# Substitutions in a nanobody designed against an (S)-ureidoglycine aminohydrolase cupin domain-containing protein

Target, from Alphaproteobacteria: MATPSIVSFDSVSPEREESLPAAEKLISGTPHQLTENIYEGASGKFFTGFWSSDIGKWHVNYDGEEEFCHILEGEIILTSTEGEAQEFRAGDRFVVPAGFTGTWETVVPCKKLYVISLVG

Starting nanobody: QVQLQESGGGLVQAGGSLRLSCKASGILLSIYPVTWYRQAPGKERELVALITSGGRTNTVDSVKGRFTISRDNVQNTVYLEMNNLKPEDTAVYYCNALHIGQLDKYWGQGTQVTVSS

Co-folded model of the target and the binder:
């Protein structure tokens, strides 16, 4: 068994996928999303890459996922279903734990570096 | 608007073969991981096989060598080729896709596979 090679982000030319939040989750705006997934682990449970969003707000439910986010550009607000809100902007880093339910709002068009791990 | 449609199930004798299909609309299966699950009566849903966005495949030990997962990017369809079927493979088979950009999981309605002895 050979040791797997280290994957540099610079050595990957990822597919760019455009999307919108699912229509039933959209609250406001037309937040066009762009995803560039750089690496997917062999287990199918680990993902890292870049994601961006235009201004808008939508429901999110981290059902079996946890996510590290590093905001590279822009400004967002995450609000829990219990009404607790936190604002993050360029330079901020945070984790959305599995089980989080609430809303993501992009206030200033944003870009993030993400790491997503599937739990369970 | 994302929809997954399984097809290809049915009744087959032990030792037989079936090919299941999972056709998608509203999501490109080529760039996200796709997993086949199955659920036998009275049992928990279990993973059977997966294909990563890069085309790497993995199957559970109980079906290794008998089941093969593959993807047709032109048809936006993922397949599960099932050979040498056994009665214990009897279950409803579901496909699942994770849309990374939306962080949503999508499930098909399931297709029944029944293997008689």
């Amino acid at each position: 068994m050979a040791t797997p090679s280290i994957v540099s982000f610079d050595s990957v030319s990822p597919e760019r996928e455009e999307s919108l939040p699912a229509a039933e989750k959209l609250i406001s705006g037309t937040p066009h999303q762009l995803t560039e997934n750089i690496y997917e682990g062999a287990s199918g449970k680990f993902f890292t890459g870049f994601w961006s969003s235009d201004i808008g707000k939508w429901h999110v439910n981290y059902d079996g996922e946890e996510e590290f986010c590093h905001i590279l550009e822009g400004e967002i607000i995450l609000t829990s279903t219990e009404g607790e809100a936190q604002e993050f902007r360029a330079g901020d880093r945070f984790v959305v734990p599995a089980g989080f339910t609430g809303t993501w709002e992009t206030v200033v068009p944003c870009k993030k570096l993400y790491v997503i791990s599937l739990v369970g | 608007q994302v929809q997954l449609q399984e097809s290809g199930g049915g009744l087959v004798q032990a030792g037989g073969s079936l090919r299941l299909s999972c056709k998608a609309s509203g999501i490109l299966l080529s760039i996200y991981p796709v997993t086949w699950y199955r659920q036998a009566p009275g049992k928990e849903r279990e993973l059977v096989a997966l294909i990563t966005s890069g085309g790497r495949t993995n199957t559970v030990d109980s079906v290794k060598g008998r089941f093969t997962i593959s993807r047709d990017n032109v048809q936006n369809t993922v397949y599960l080729e099932m050979n040498n079927l056994k009665p214990e493979d009897t279950a409803v088979y579901y496909c699942n896709a994770l849309h990374i950009g939306q962080l949503d999981k999508y499930w098909g309605q399931g297709t029944q596979v029944t293997v008689s002895s």

The site is largely β-strand and loop. The binder's CDR1 and CDR2 lie near target Glu17, Glu40 and Phe47, while CDR3 reaches the hydrophobic Trp51, Tyr62, Tyr114 and Ile116, bordered by Lys25 and Asp63. Numbering is sequential along each chain, without an antibody scheme.

All structures and effects come from comparing computed models, not from measurement. Each step alters the reference, meaning the best design so far.

## 1. p.Leu103Phe

Predicted binding by the p.Leu103Phe variant trails that of the reference. Binder Leu103, in CDR3, rests against target Tyr62 and Ile116. The larger, flat phenylalanine may fit poorly there, but the variant cannot be placed reliably.

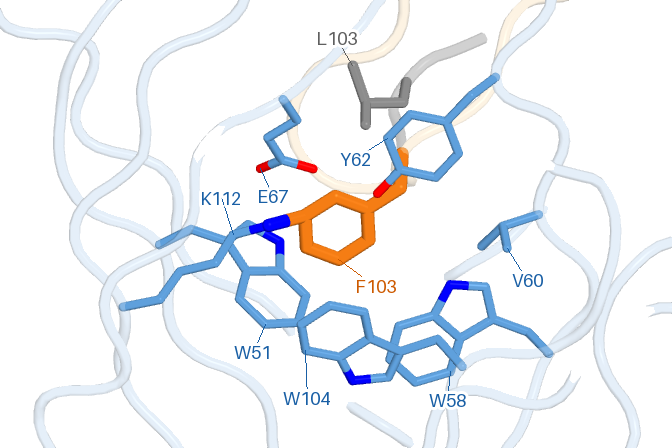
The p.Leu103Phe substitution near target Trp51, Tyr62 and Glu67, with the old side chain gray, the new one orange and target residues blue. The close-ups each come from a single predicted structure, whose polar contacts are dashed; a bond that most other predictions lack is treated as absent in the text.

## 2. p.Lys105Arg

Set against the reference, p.Lys105Arg is predicted to be inferior. Binder Lys105, in CDR3, hydrogen-bonds to the backbone of target Asp63. Arginine keeps the charge in a broader group, but its modelled position is too uncertain to explain the loss.

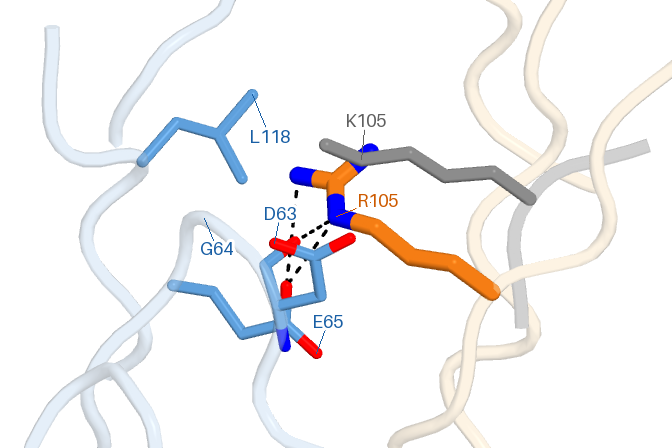
The p.Lys105Arg substitution beside target Asp63, Gly64 and Glu65.

## 3. p.Gly101Ala

The prediction for p.Gly101Ala is a setback. The backbone of binder Gly101, in CDR3, hydrogen-bonds to target Trp51. Alanine adds only a methyl group, yet no dependable binding geometry emerges, so the cause remains open.

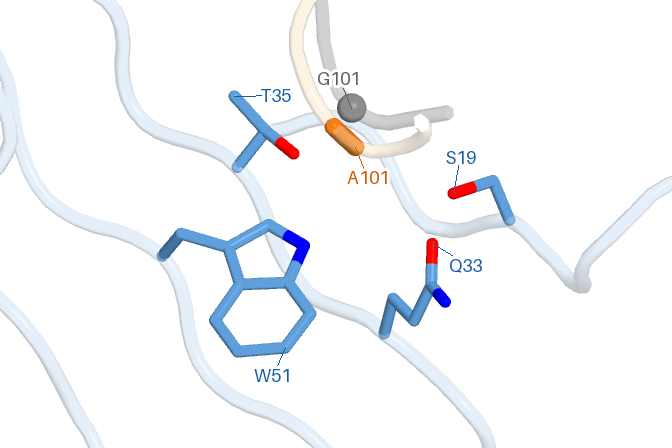
The p.Gly101Ala substitution near target Thr35 and Trp51.

## 4. p.Pro33Leu

Once p.Pro33Leu is introduced, the predicted interaction strengthens greatly, and the variant becomes the reference. In CDR1, proline contacts target Glu40 and Phe47, whereas leucine contacts Phe47 and Leu118, a wholly hydrophobic pairing that probably suits it better.

CDR2 also adjusts: binder Thr52 takes over hydrogen bonding to target Glu40 from Ser53 and meets Gly44, while binder Leu50 reaches target Lys45. Binder Tyr32 leaves target Glu17.

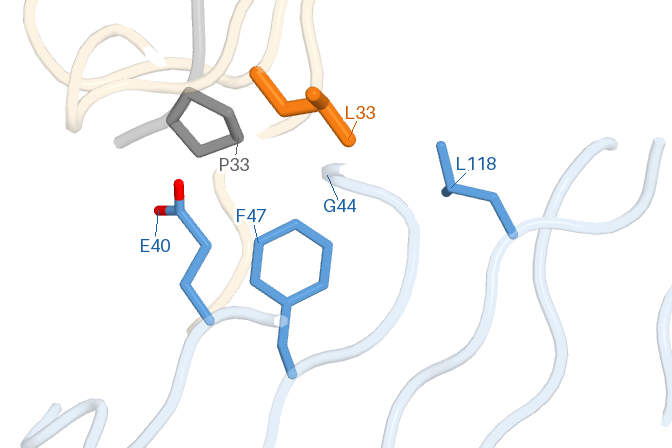
The p.Pro33Leu substitution with target Glu40, Phe47 and Leu118.

## 5. p.Thr52Ile

With p.Thr52Ile, the nanobody is likely a far poorer binder than the reference. Isoleucine retains threonine's contacts with target Glu40, Gly44 and Phe47 but has no hydroxyl to hydrogen-bond with Glu40. Binder Arg56 also loses its salt bridge to that glutamate. Covering a carboxylate while removing its polar partners is a plausible source of the penalty.

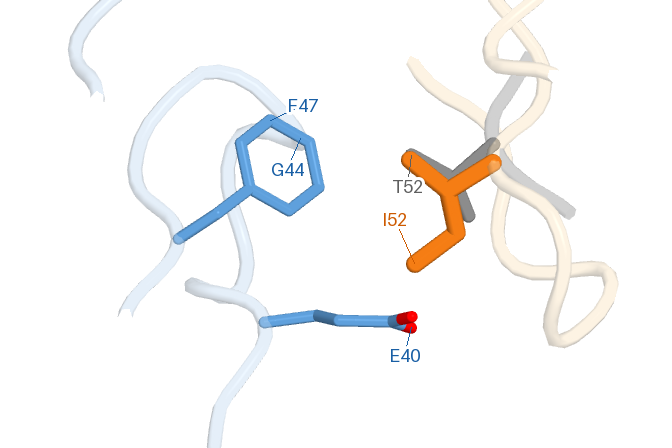
The p.Thr52Ile substitution with target Glu40, Gly44 and Phe47.

## 6. p.Gly101Arg/p.Asp104Trp/p.Lys105Asp

Modelled binding by p.Gly101Arg/p.Asp104Trp/p.Lys105Asp falls far below that of the reference. There, binder Asp104 forms a salt bridge with target Lys25, and binder Lys105 pairs with target Asp63 and Glu65. The substitutions remove both charges' complementarity and put a long side chain where Gly101 grazes target Thr35 and Trp51. The resulting complex is uncertain, and no single substitution can be blamed.

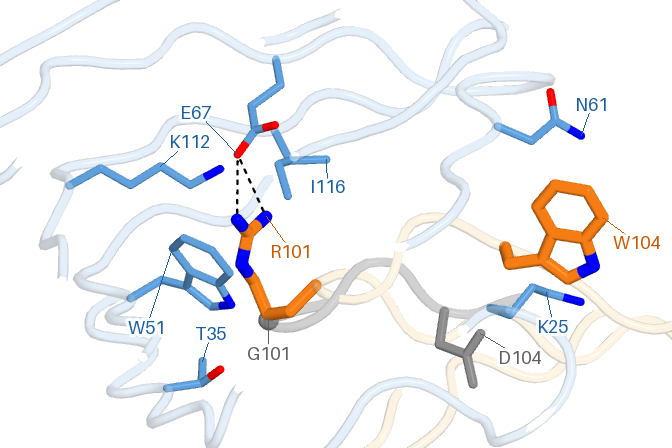
The p.Gly101Arg and p.Asp104Trp substitutions near target Lys25, Thr35 and Trp51.

## 7. p.Lys105Arg

Compared with the reference, which now carries Leu33, p.Lys105Arg again gives inferior predicted binding. Arginine keeps the salt bridge to target Glu65 but not that to Asp63, and its hydrogen bond moves from the backbone of Asn61 to that of Asp63. Binder Arg45 pairs with Asp63 instead, apparently without compensating for the rearrangement.

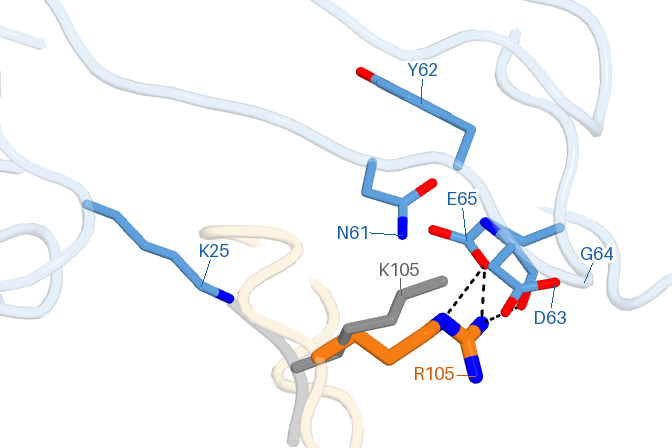
The p.Lys105Arg substitution with target Asn61, Asp63 and Glu65.

## 8. p.Gly101Pro

For p.Gly101Pro, the computed result is an improvement, and the substitution is carried forward. Glycine hardly reaches target Thr35 and Trp51, whereas the proline ring sits against both and against Tyr114. Proline suits aromatic surfaces and may also hold CDR3 in a favorable shape.

Binder Gly54 and Gln102 gain hydrogen bonds to target Glu40 and the Leu20 backbone, respectively. Losses include the salt bridge from binder Arg56 to target Glu40.

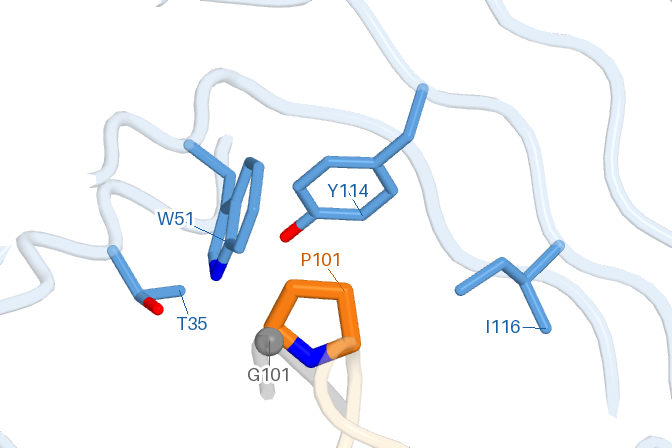
The p.Gly101Pro substitution with target Thr35, Trp51 and Tyr114.

## 9. p.Gly55Pro/p.Arg56Tyr/p.Leu103Gly

When p.Gly55Pro/p.Arg56Tyr/p.Leu103Gly is introduced, the predicted interaction weakens sharply. In CDR2, position 55 remains marginal, while Tyr56 lies against target Glu40 and Ala42 without arginine's hydrogen bond to the Glu40 backbone. In CDR3, Gly103 gives up leucine's packing against target Tyr62, Glu65 and Ile116, and binder Lys105 loses its salt bridge to Glu65. Any of these losses could contribute.

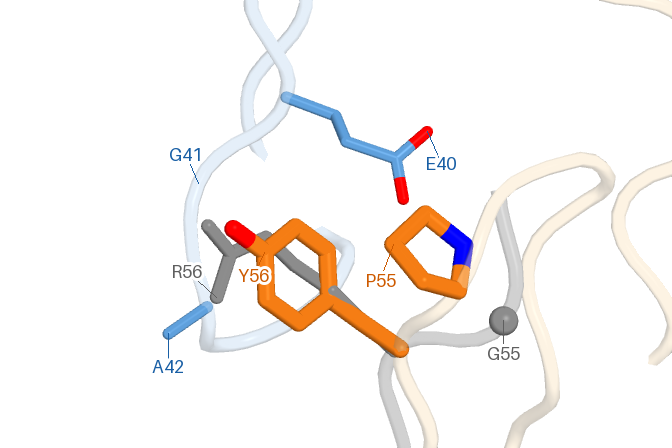
The p.Arg56Tyr and p.Gly55Pro substitutions beside target Glu40, Gly41 and Ala42.

## 10. p.Pro101Ala

The p.Pro101Ala variant probably binds much more poorly than the reference. Alanine meets the same target residues, Thr35, Trp51 and Tyr114, so contact alone does not explain the drop. Binder Asp104, however, releases target Ala22, and binder Gly54 loses its bond to target Glu40. Since alanine also falls short of glycine in step 3, proline's advantage may lie in its ring and backbone constraint more than in simply adding a side chain.

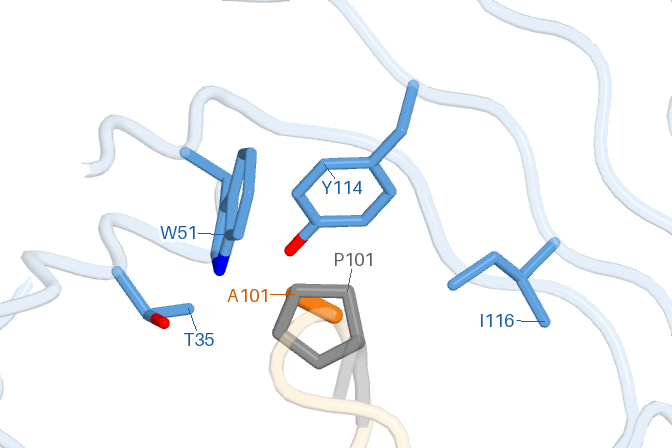
The p.Pro101Ala substitution with target Thr35, Trp51 and Tyr114.

## 11. p.Lys105Arg

Predicted binding by p.Lys105Arg resembles that of the reference, now containing Pro101, and lysine stays. Both residues form a salt bridge with target Glu65 and hydrogen-bond to the Asn61 backbone, although arginine trades the bond to the Asp63 backbone for simple contact. Keeping the Asn61 bond, unlike in step 7, may explain the tolerance. Binder Leu103 leaves target Ile116 without evident cost.

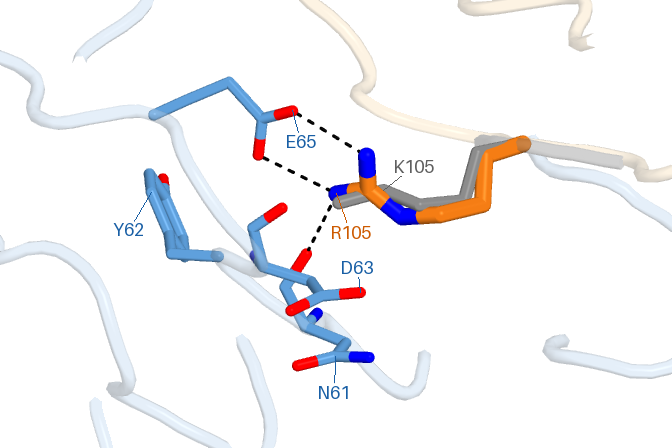
The p.Lys105Arg substitution with target Asn61, Tyr62, Asp63 and Glu65.

## 12. p.Leu103Lys

Against the reference, p.Leu103Lys is computed to be far inferior. Lysine still contacts target Tyr62 and forms salt bridges with Glu65 and Glu67, but it leaves Ile116, and binder Asp104 detaches from target Ala22. The new ion pairs may not repay the cost of stripping water from a charged group in this partly hydrophobic recess.

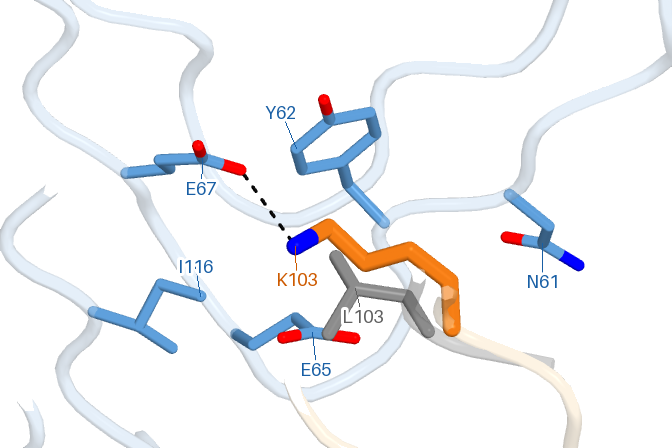
The p.Leu103Lys substitution with target Tyr62, Glu65, Glu67 and Ile116.

## 13. p.Leu33Tyr/p.Leu103Tyr/p.Asp104Asn

The prediction for p.Leu33Tyr/p.Leu103Tyr/p.Asp104Asn is a major setback. Bulkier rings replace the binder leucines facing target Phe47 and Tyr62, and Asn104 lacks the charge that pairs with target Lys25. Crowding and lost attraction are both possible, but the model yields no trustworthy complex and the effects cannot be separated.

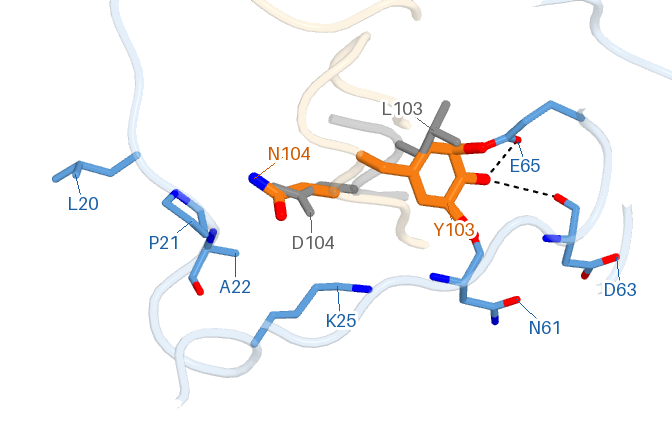
The p.Leu103Tyr and p.Asp104Asn substitutions near target Ala22, Lys25 and Glu65.

## 14. p.Gln102Thr

After p.Gln102Thr is introduced, the predicted interaction persists essentially unaltered, and the reference is retained. Binder Gln102, in CDR3, hydrogen-bonds to target Ser19, Gln33 and the Leu20 backbone, while the shorter threonine only brushes Gln33 and Trp51. These bonds may add little over bonds to water, or a new salt bridge from binder Lys105 to target Asp63 may offset their loss.

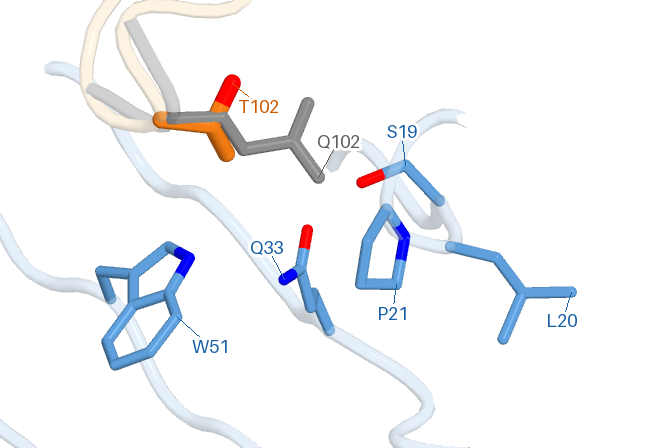
The p.Gln102Thr substitution with target Ser19, Leu20, Gln33 and Trp51.

## 15. p.Ile31His/p.Ser53Pro/p.Lys105Arg

With p.Ile31His/p.Ser53Pro/p.Lys105Arg, the nanobody is likely a better binder, and it becomes the reference. In CDR1, His31 adds a hydrogen bond to isoleucine's contact with target Glu17. In CDR2, Pro53 gives up serine's hydrogen bond to target Glu40, though it may stiffen the loop. Arg105 keeps the links to target Asn61 and Glu65, and binder Leu103 again leaves target Ile116.

Arginine alone is neutral in step 11, which points toward position 31, position 53 or the combination, without isolating a cause.

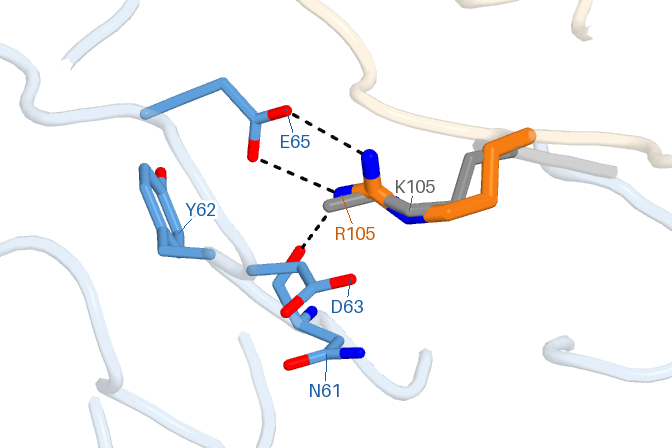
The p.Lys105Arg substitution, one part of this step, with target Asn61, Asp63 and Glu65.

## 16. p.His31Lys

Modelled binding by p.His31Lys is comparable to that of the reference, so histidine remains. Despite its complementary charge, lysine scarcely contacts target Glu17 and does not reproduce histidine's hydrogen bond. That bond therefore seems dispensable, and is a doubtful explanation for the gain in step 15.

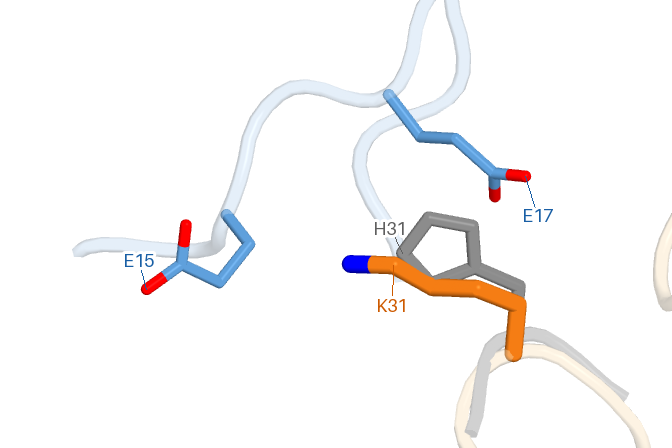
The p.His31Lys substitution near target Glu15 and Glu17.

## 17. p.Leu103Ile

Set against the reference, p.Leu103Ile is inferior in predicted binding. Both isomers contact target Tyr62 and Glu65, but isoleucine branches closer to the backbone and may disturb its neighbors. Binder Asp104 loses its hold on target Ala22, and binder Arg105 exchanges its hydrogen bond with the target Asn61 backbone for one with Lys25.

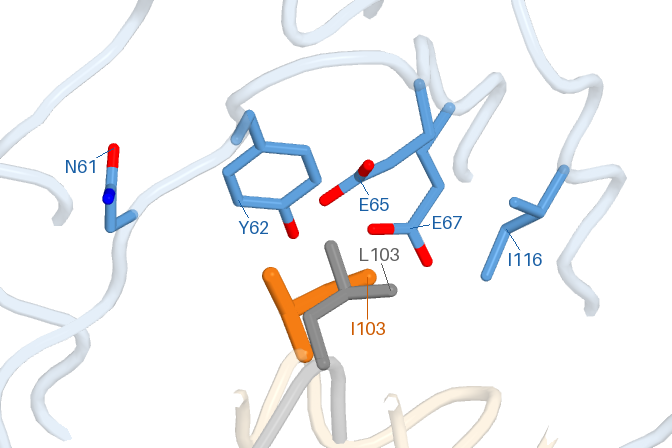
The p.Leu103Ile substitution with target Asn61, Tyr62 and Glu65.

## What the predictions favor

The best design, from step 15, carries p.Ile31His/p.Pro33Leu/p.Ser53Pro/p.Gly101Pro/p.Lys105Arg. Its interface is modelled with confidence, and it is predicted to bind far better than the starting nanobody.

Final sequence: QVQLQESGGGLVQAGGSLRLSCKASGILLSHYLVTWYRQAPGKERELVALITPGGRTNTVDSVKGRFTISRDNVQNTVYLEMNNLKPEDTAVYYCNALHIPQLDRYWGQGTQVTVSS

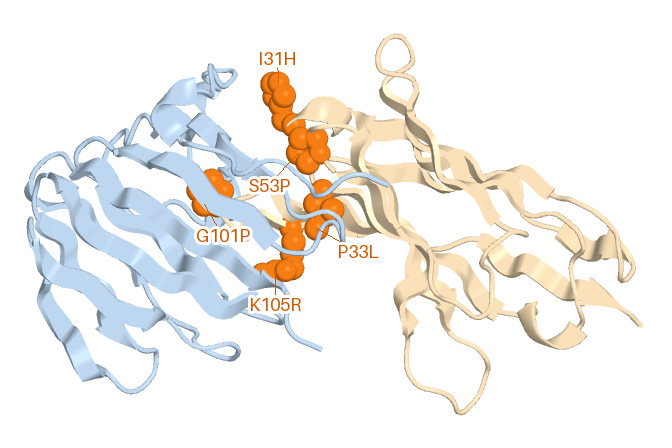
The final complex, with the target pale blue, the binder pale orange and side chains that differ from the start shown as orange spheres.

The predictions favor closely fitted nonpolar residues in the binder: leucine at 33 against target Phe47 and Leu118, proline at 101 against Thr35, Trp51 and Tyr114, and leucine at 103 against Tyr62. Around these, they favor the hydroxyl of binder Thr52 toward target Glu40 and a positive residue at 105 toward Glu65, with arginine matching lysine only once Pro101 is present. Binder Asp104 pairs with target Lys25, and several poorer variants lose its contact with Ala22, although it is never substituted alone. Binder positions 31 and 102 appear more permissive.

The models disfavor isoleucine at 52, alanine at 101, and aromatic, charged or β-branched replacements at 103. For this target, they reward side-chain shape and a preserved CDR3 arrangement more consistently than additional salt bridges or hydrogen bonds.